# Designing a minibinder against an AlpA family phage regulatory protein

The binder covers a largely helical surface of an AlpA family phage regulatory protein from Enterobacteriaceae. On this surface, a tryptophan and a histidine lie beside a nonpolar proline–leucine patch, and a helix from later in the chain runs along one edge. The binder, a helical protein of 73 residues, meets it with helices 2 and 3.

Target sequence: MTPEFISLDQAAAHFGISRSSIYNARRWHRPLFPRPVSLSIDRKHEYRFAELSEFLQNVAGDLLAKANAKREAAK

Starting binder sequence: SREEMRQIIIRIIELMIEFAEKHGLSDKMFNKLRAYKKVVQEPDVSLSDVAESLEYLAKQMIEEAKEKAAANQ

All structures and binding changes described here are computed predictions, and none is measured. Each candidate is made from the best design so far and compared with it.

In the starting model, the binder's Y36 and V39 rest against the target's P31 and L32, and Y36 also forms a hydrogen bond with the target's H29. The binder's A35 touches L32, while its D49 and V50 touch P31. At the target's W28, the binder's Y56 lies against the residue and its S53 hydrogen-bonds to the backbone. Mutations always refer to the binder.

## Helix 2 and the proline–leucine patch

The predicted effect of K32->V on binding, judged against the starting design, is neutral. In helix 2, the lysine only grazes the target's N58 and V59, whereas the valine settles against V59. A nonpolar side chain suits that neighbor, but the contact brings no clear gain, and K32 stays.

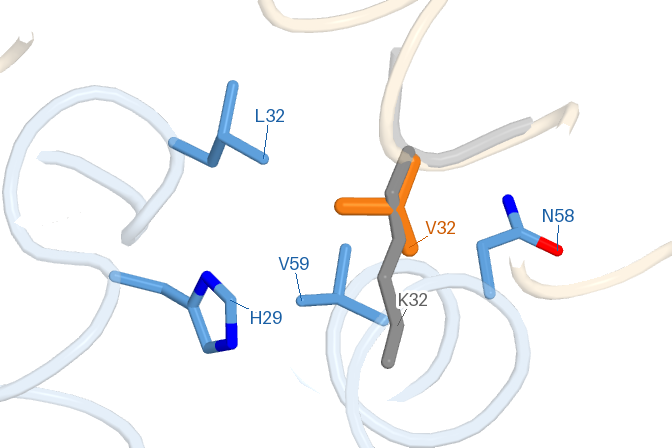
K32->V near the target's H29, L32, N58 and V59, with the old side chain in gray, the new one in orange and target residues in blue. Throughout, dashed lines are the polar contacts of just the one model drawn; a bond that most other predictions lack is treated as absent in the text.

By the model's reckoning, the A35->T variant is a far weaker binder than the starting design. The alanine in helix 2 touches the target's L32, but with threonine the binder cannot be placed reliably. Threonine brings a hydroxyl to a nonpolar contact and branches close to the backbone, which helices tolerate poorly. Either property could be responsible.

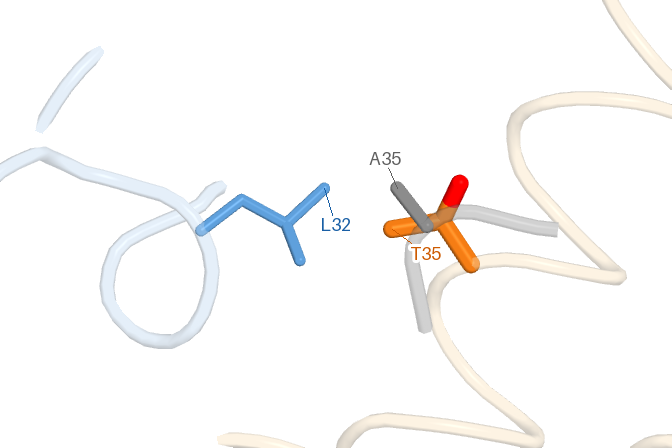
A35->T beside the target's L32.

When A35->E, V45->I and Q60->I together are set against the starting design, the predicted binding advantage goes to the starting design. Originally, A35 meets the target's L32, the loop residue V45 brushes its P31, and Q60 in helix 3 brushes its H29. The candidate has no dependable bound structure. A charge beside L32 is a plausible liability, but the three mutations cannot be separated, and none is kept.

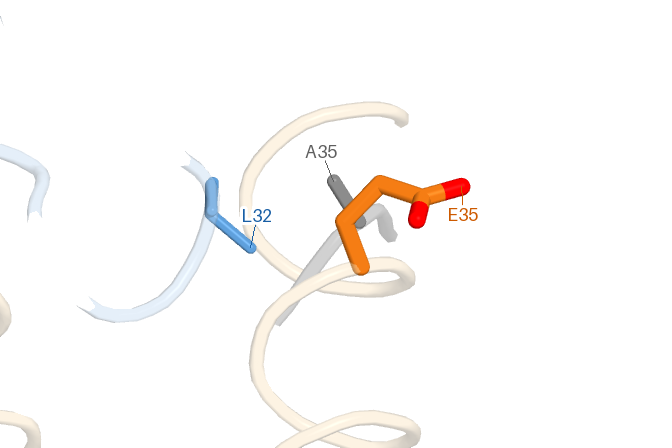
A35->E beside the target's L32.

The computed effect of V39->F on binding is a large reduction. The valine in helix 2 fits against the target's P31 and L32, and with phenylalanine the model finds no convincing arrangement of the two proteins. Both side chains are nonpolar, so the likely problem is an aromatic ring too bulky for the space. V39 is retained.

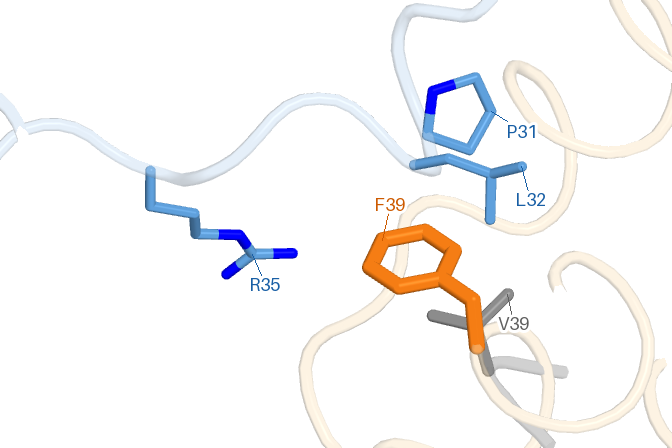
V39->F with the target's P31, L32 and R35.

## The tryptophan contact and the face of helix 2

The model rates the Y56->H variant a stronger binder than the starting design. Tyrosine and histidine at this helix 3 position both lie against the target's W28. The smaller side chain may sit more comfortably beside the tryptophan, although the contacts do not explain the gain. The candidate becomes the best design so far.

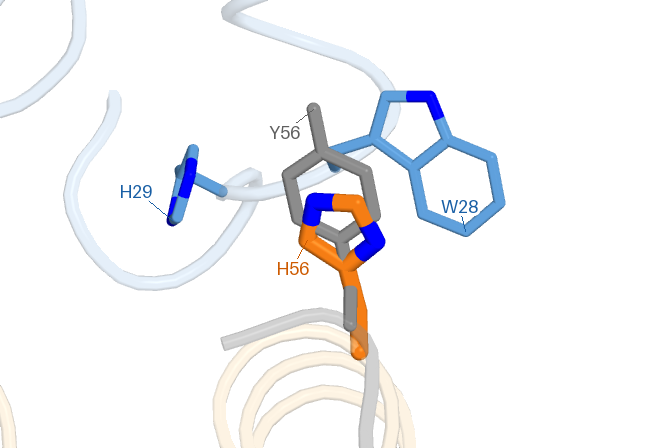
Y56->H beside the target's W28 and H29.

In predicted binding, K32->R loses to the best design so far by a wide margin. The lysine, which in this design touches the target's V59, gives way to an arginine that keeps the contact and adds a hydrogen bond to the V59 backbone. Meanwhile, the binder's K28 loses a salt bridge with the target's D62. The large, charged group may disturb this edge of the interface, though the contacts alone do not account for so large a drop.

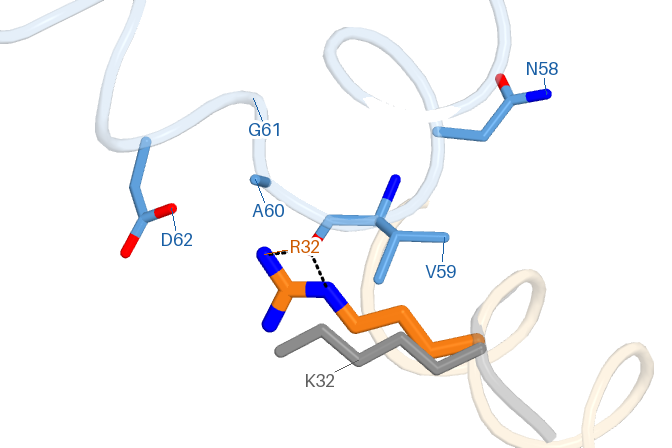
K32->R beside the target's stretch from N58 to D62.

The modelled effect of Y36->N is a large reduction in binding. The tyrosine in helix 2 does two jobs, covering the target's P31 and L32 and hydrogen-bonding to its H29. With asparagine, the binder's placement becomes uncertain. Asparagine can form hydrogen bonds, but it probably lacks the reach and the nonpolar surface to replace the tyrosine.

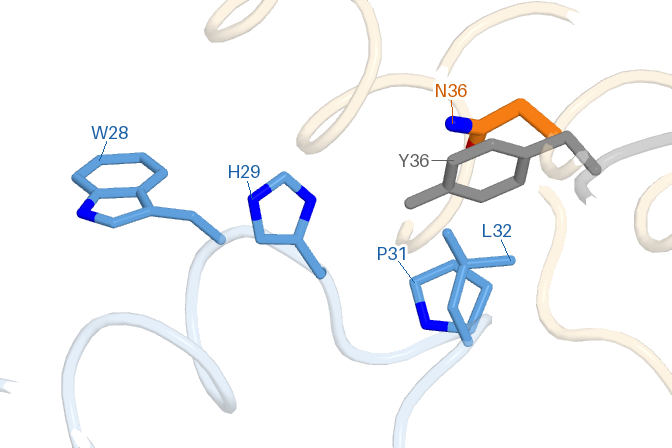
Y36->N with the target's W28, H29, P31 and L32.

A candidate combining E21->R, K32->I and S48->T is predicted to bind more strongly than the best design so far. Position 21 in helix 1 and position 48 in helix 3 make no lasting contact with the target before or after. Isoleucine at 32 touches the target's V59, as the lysine does, and offers it a wholly nonpolar partner. That may help, but valine here gave only a tie, and the other mutations could act through charge or helix stability. No single mutation can be credited, and all three are carried forward.

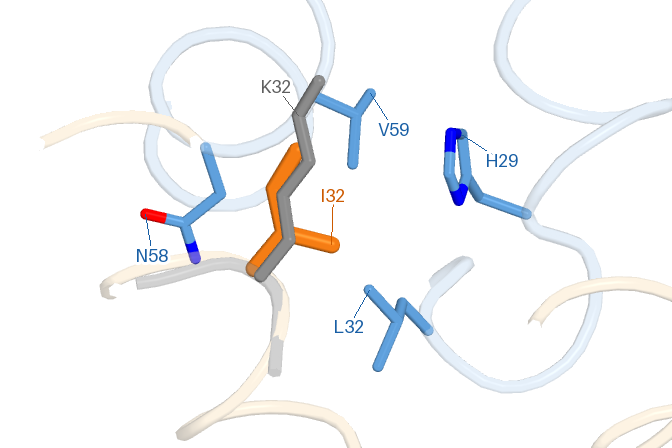
K32->I near the target's H29, L32, N58 and V59.

## The central patch and the acidic edge

Between the candidate with Y36->W, V45->A and D49->M and the best design so far, predicted binding heavily favors the existing design. The mutations replace the tyrosine that spans the target's H29, P31 and L32, along with two other neighbors of P31: V45, which just reaches it, and D49 in helix 3. No reliable complex emerges. Tryptophan is larger than tyrosine and lacks its hydroxyl, which could matter, but the cause cannot be assigned to one mutation.

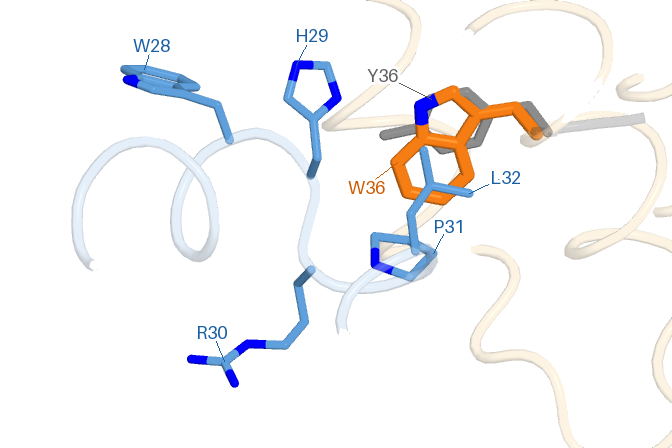
Y36->W, with the variant laid onto the earlier design's pose, beside the target's W28, H29, R30, P31 and L32.

The expected effect of K28->M on binding is neutral. The lysine in helix 2 forms a salt bridge with the target's D62, while methionine lies against the target's A60 and D62 without pairing charges. The new contacts may offset the lost bridge, or the bridge may be worth little, as is common near solvent. The tie also suggests that losing this bridge is not the whole explanation for K32->R. K28 stays.

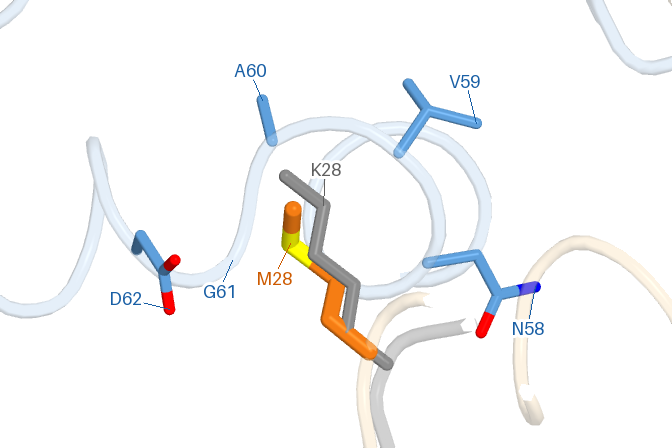
K28->M beside the target's stretch from N58 to D62.

By the model's estimate, the Y36->K variant is a far weaker binder than the best design so far. The ring that covers the target's P31 and L32 and the hydroxyl that reaches its H29 are both gone, and the binding mode is no longer well defined. Lysine is long, but a flexible, charged chain is probably a poor substitute for a flat ring that holds a polar group in place.

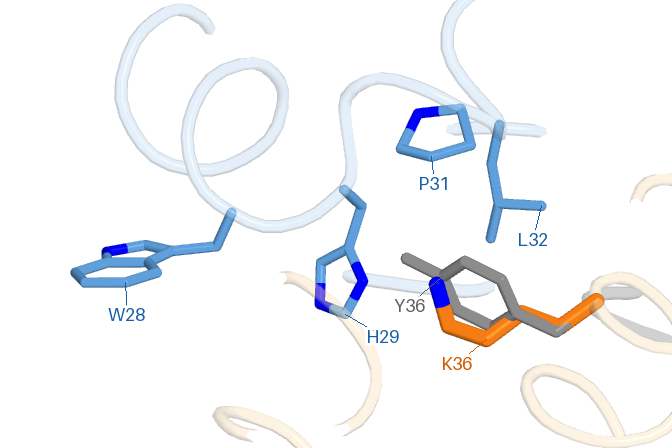
Y36->K, with the variant laid onto the earlier design's pose, beside the target's W28, H29, P31 and L32.

Comparing V50->A with the best design so far, the computed binding advantage lies with the existing design. The valine in helix 3 sits against the target's P31, which the shorter alanine hardly reaches. The binder's I32 gains a contact with the target's L32, but this apparently does not make up for the thinner cover over the proline. V50 is retained.

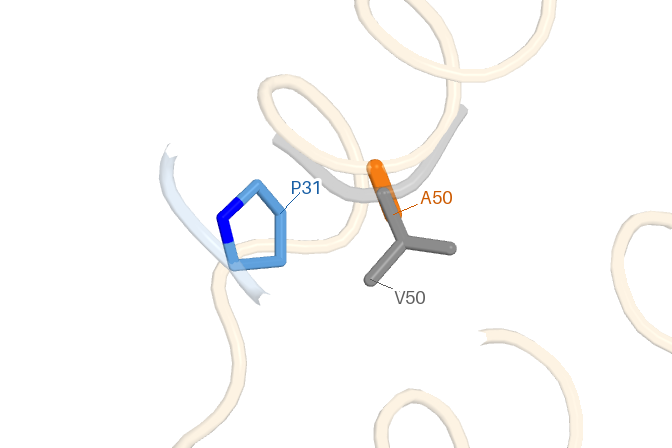
V50->A beside the target's P31.

The predicted effect of V39->L is a reduction in binding. Leucine keeps both of the valine's contacts, with the target's P31 and L32, but the binder's D49 no longer touches P31. The longer side chain may shift the fit around the proline. Since phenylalanine also fares badly here, the position appears to have little room beyond valine.

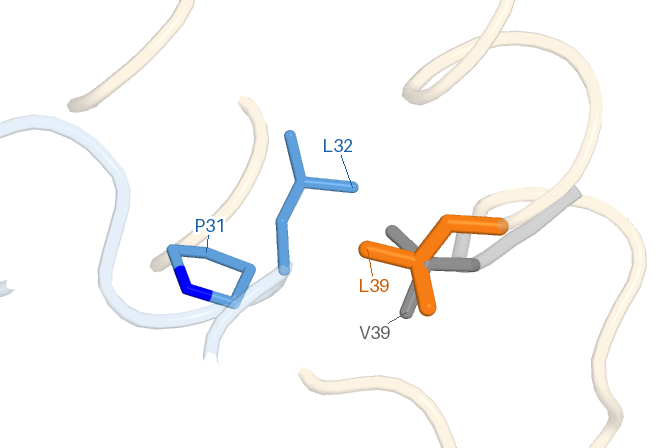
V39->L against the target's P31 and L32.

## From the tryptophan across to the leucine

In the model, the H56->D variant is about as good a binder as the best design so far. Aspartate still touches the target's W28, so a ring seems unnecessary at this position. The binder's S53 loses its hydrogen bond to the W28 backbone, and its D49 loses contact with the target's P31, with no evident net cost. That cautions against blaming the V39->L result on the D49 contact alone. H56 stays.

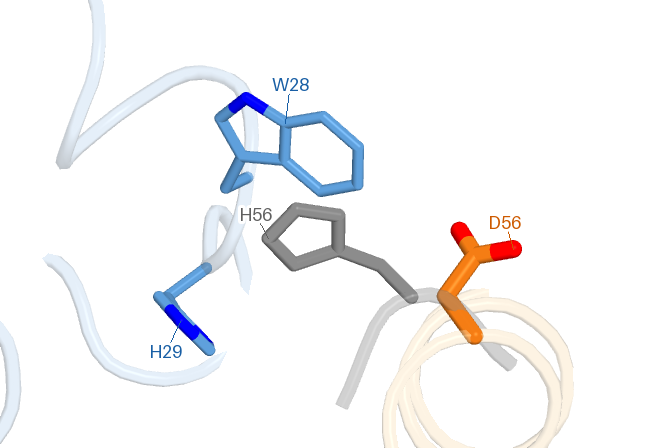
H56->D beside the target's W28 and H29.

For Y36->F against the best design so far, the predicted binding advantage goes decisively to the existing design. Phenylalanine still covers the target's P31 and L32, but it cannot hydrogen-bond to the target's H29. Because the two side chains differ only by a hydroxyl, this is the clearest indication that the hydrogen bond matters and that the ring alone is insufficient.

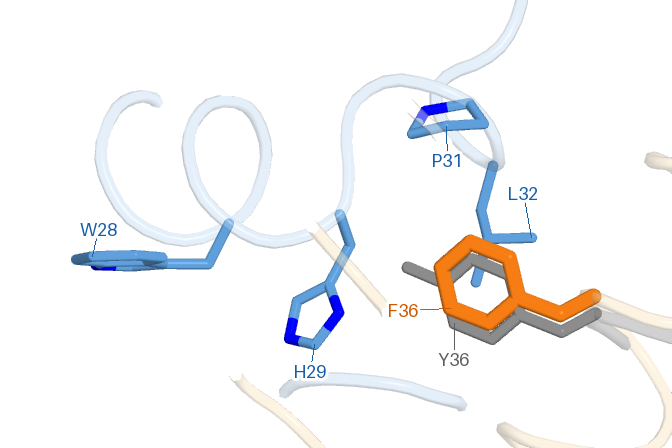
Y36->F with the target's W28, H29, P31 and L32.

The combined effect of Y36->H, D49->S and H56->F is a large reduction in computed binding. Before mutation, Y36 engages the target's H29, P31 and L32, D49 touches its P31, and H56 touches its W28. Afterward, the model cannot settle on a bound position. Histidine at 36 is aromatic and polar but shorter than tyrosine, so it may fail to reach H29. This fits the other results at 36, though the accompanying mutations may contribute.

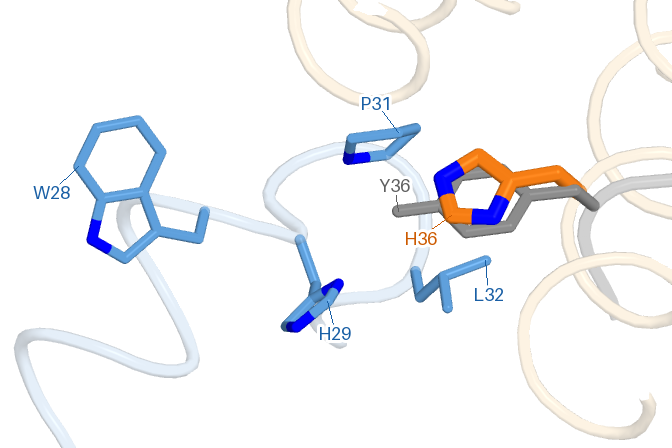
Y36->H with the target's W28, H29, P31 and L32.

By the model's reckoning, the A35->L variant is a stronger binder than the best design so far. Alanine touches only the target's L32, while leucine keeps that contact and extends to the target's N58. The binder's I32 loses contact with the target's V59. Leucine is nonpolar and well suited to a helix, and it probably fills space that alanine leaves open. This suggests that the earlier trouble with threonine reflects polarity or branching rather than size. The mutation is kept.

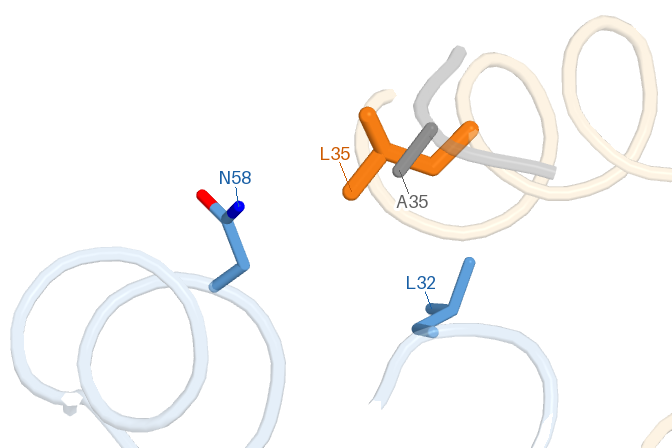
A35->L with the target's L32 and N58.

## The resulting complex

The best design overall carries E21->R, K32->I, A35->L, S48->T and Y56->H. It is predicted to bind far better than the starting design, and its interface is modelled with confidence. That interface includes salt bridges from the binder's K28 to the target's D62 and from the binder's loop residue D44 to the target's R35.

Final binder sequence: SREEMRQIIIRIIELMIEFARKHGLSDKMFNILRLYKKVVQEPDVSLTDVAESLEHLAKQMIEEAKEKAAANQ

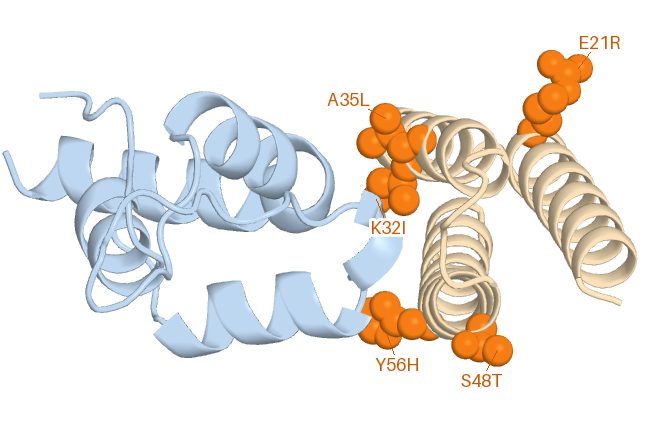
The whole final complex, with the target in pale blue, the binder in pale orange and the side chains that differ from the start as orange spheres.

## What the target wants from a binder

The predictions favor close nonpolar cover of the target's P31 and L32, joined to a hydrogen bond with its H29. Tyrosine at binder position 36 supplies both, and every candidate that replaces it fares far worse. Around it, the model prefers valine at 39 to larger residues, valine at 50 to alanine, and leucine at 35, where it reaches the target's L32 and N58.

The edges appear more tolerant. Beside the target's W28, histidine at binder position 56 is favored over tyrosine, and aspartate does about as well as histidine. Near the target's D62, lysine and methionine are comparable at position 28. Position 32 accepts lysine, valine or isoleucine, although isoleucine's own contribution is unresolved.

The predictions argue against losing the hydroxyl of Y36, adding bulk at 39, shortening the side chain at 50, placing threonine and possibly other polar residues at 35, and putting arginine at 32.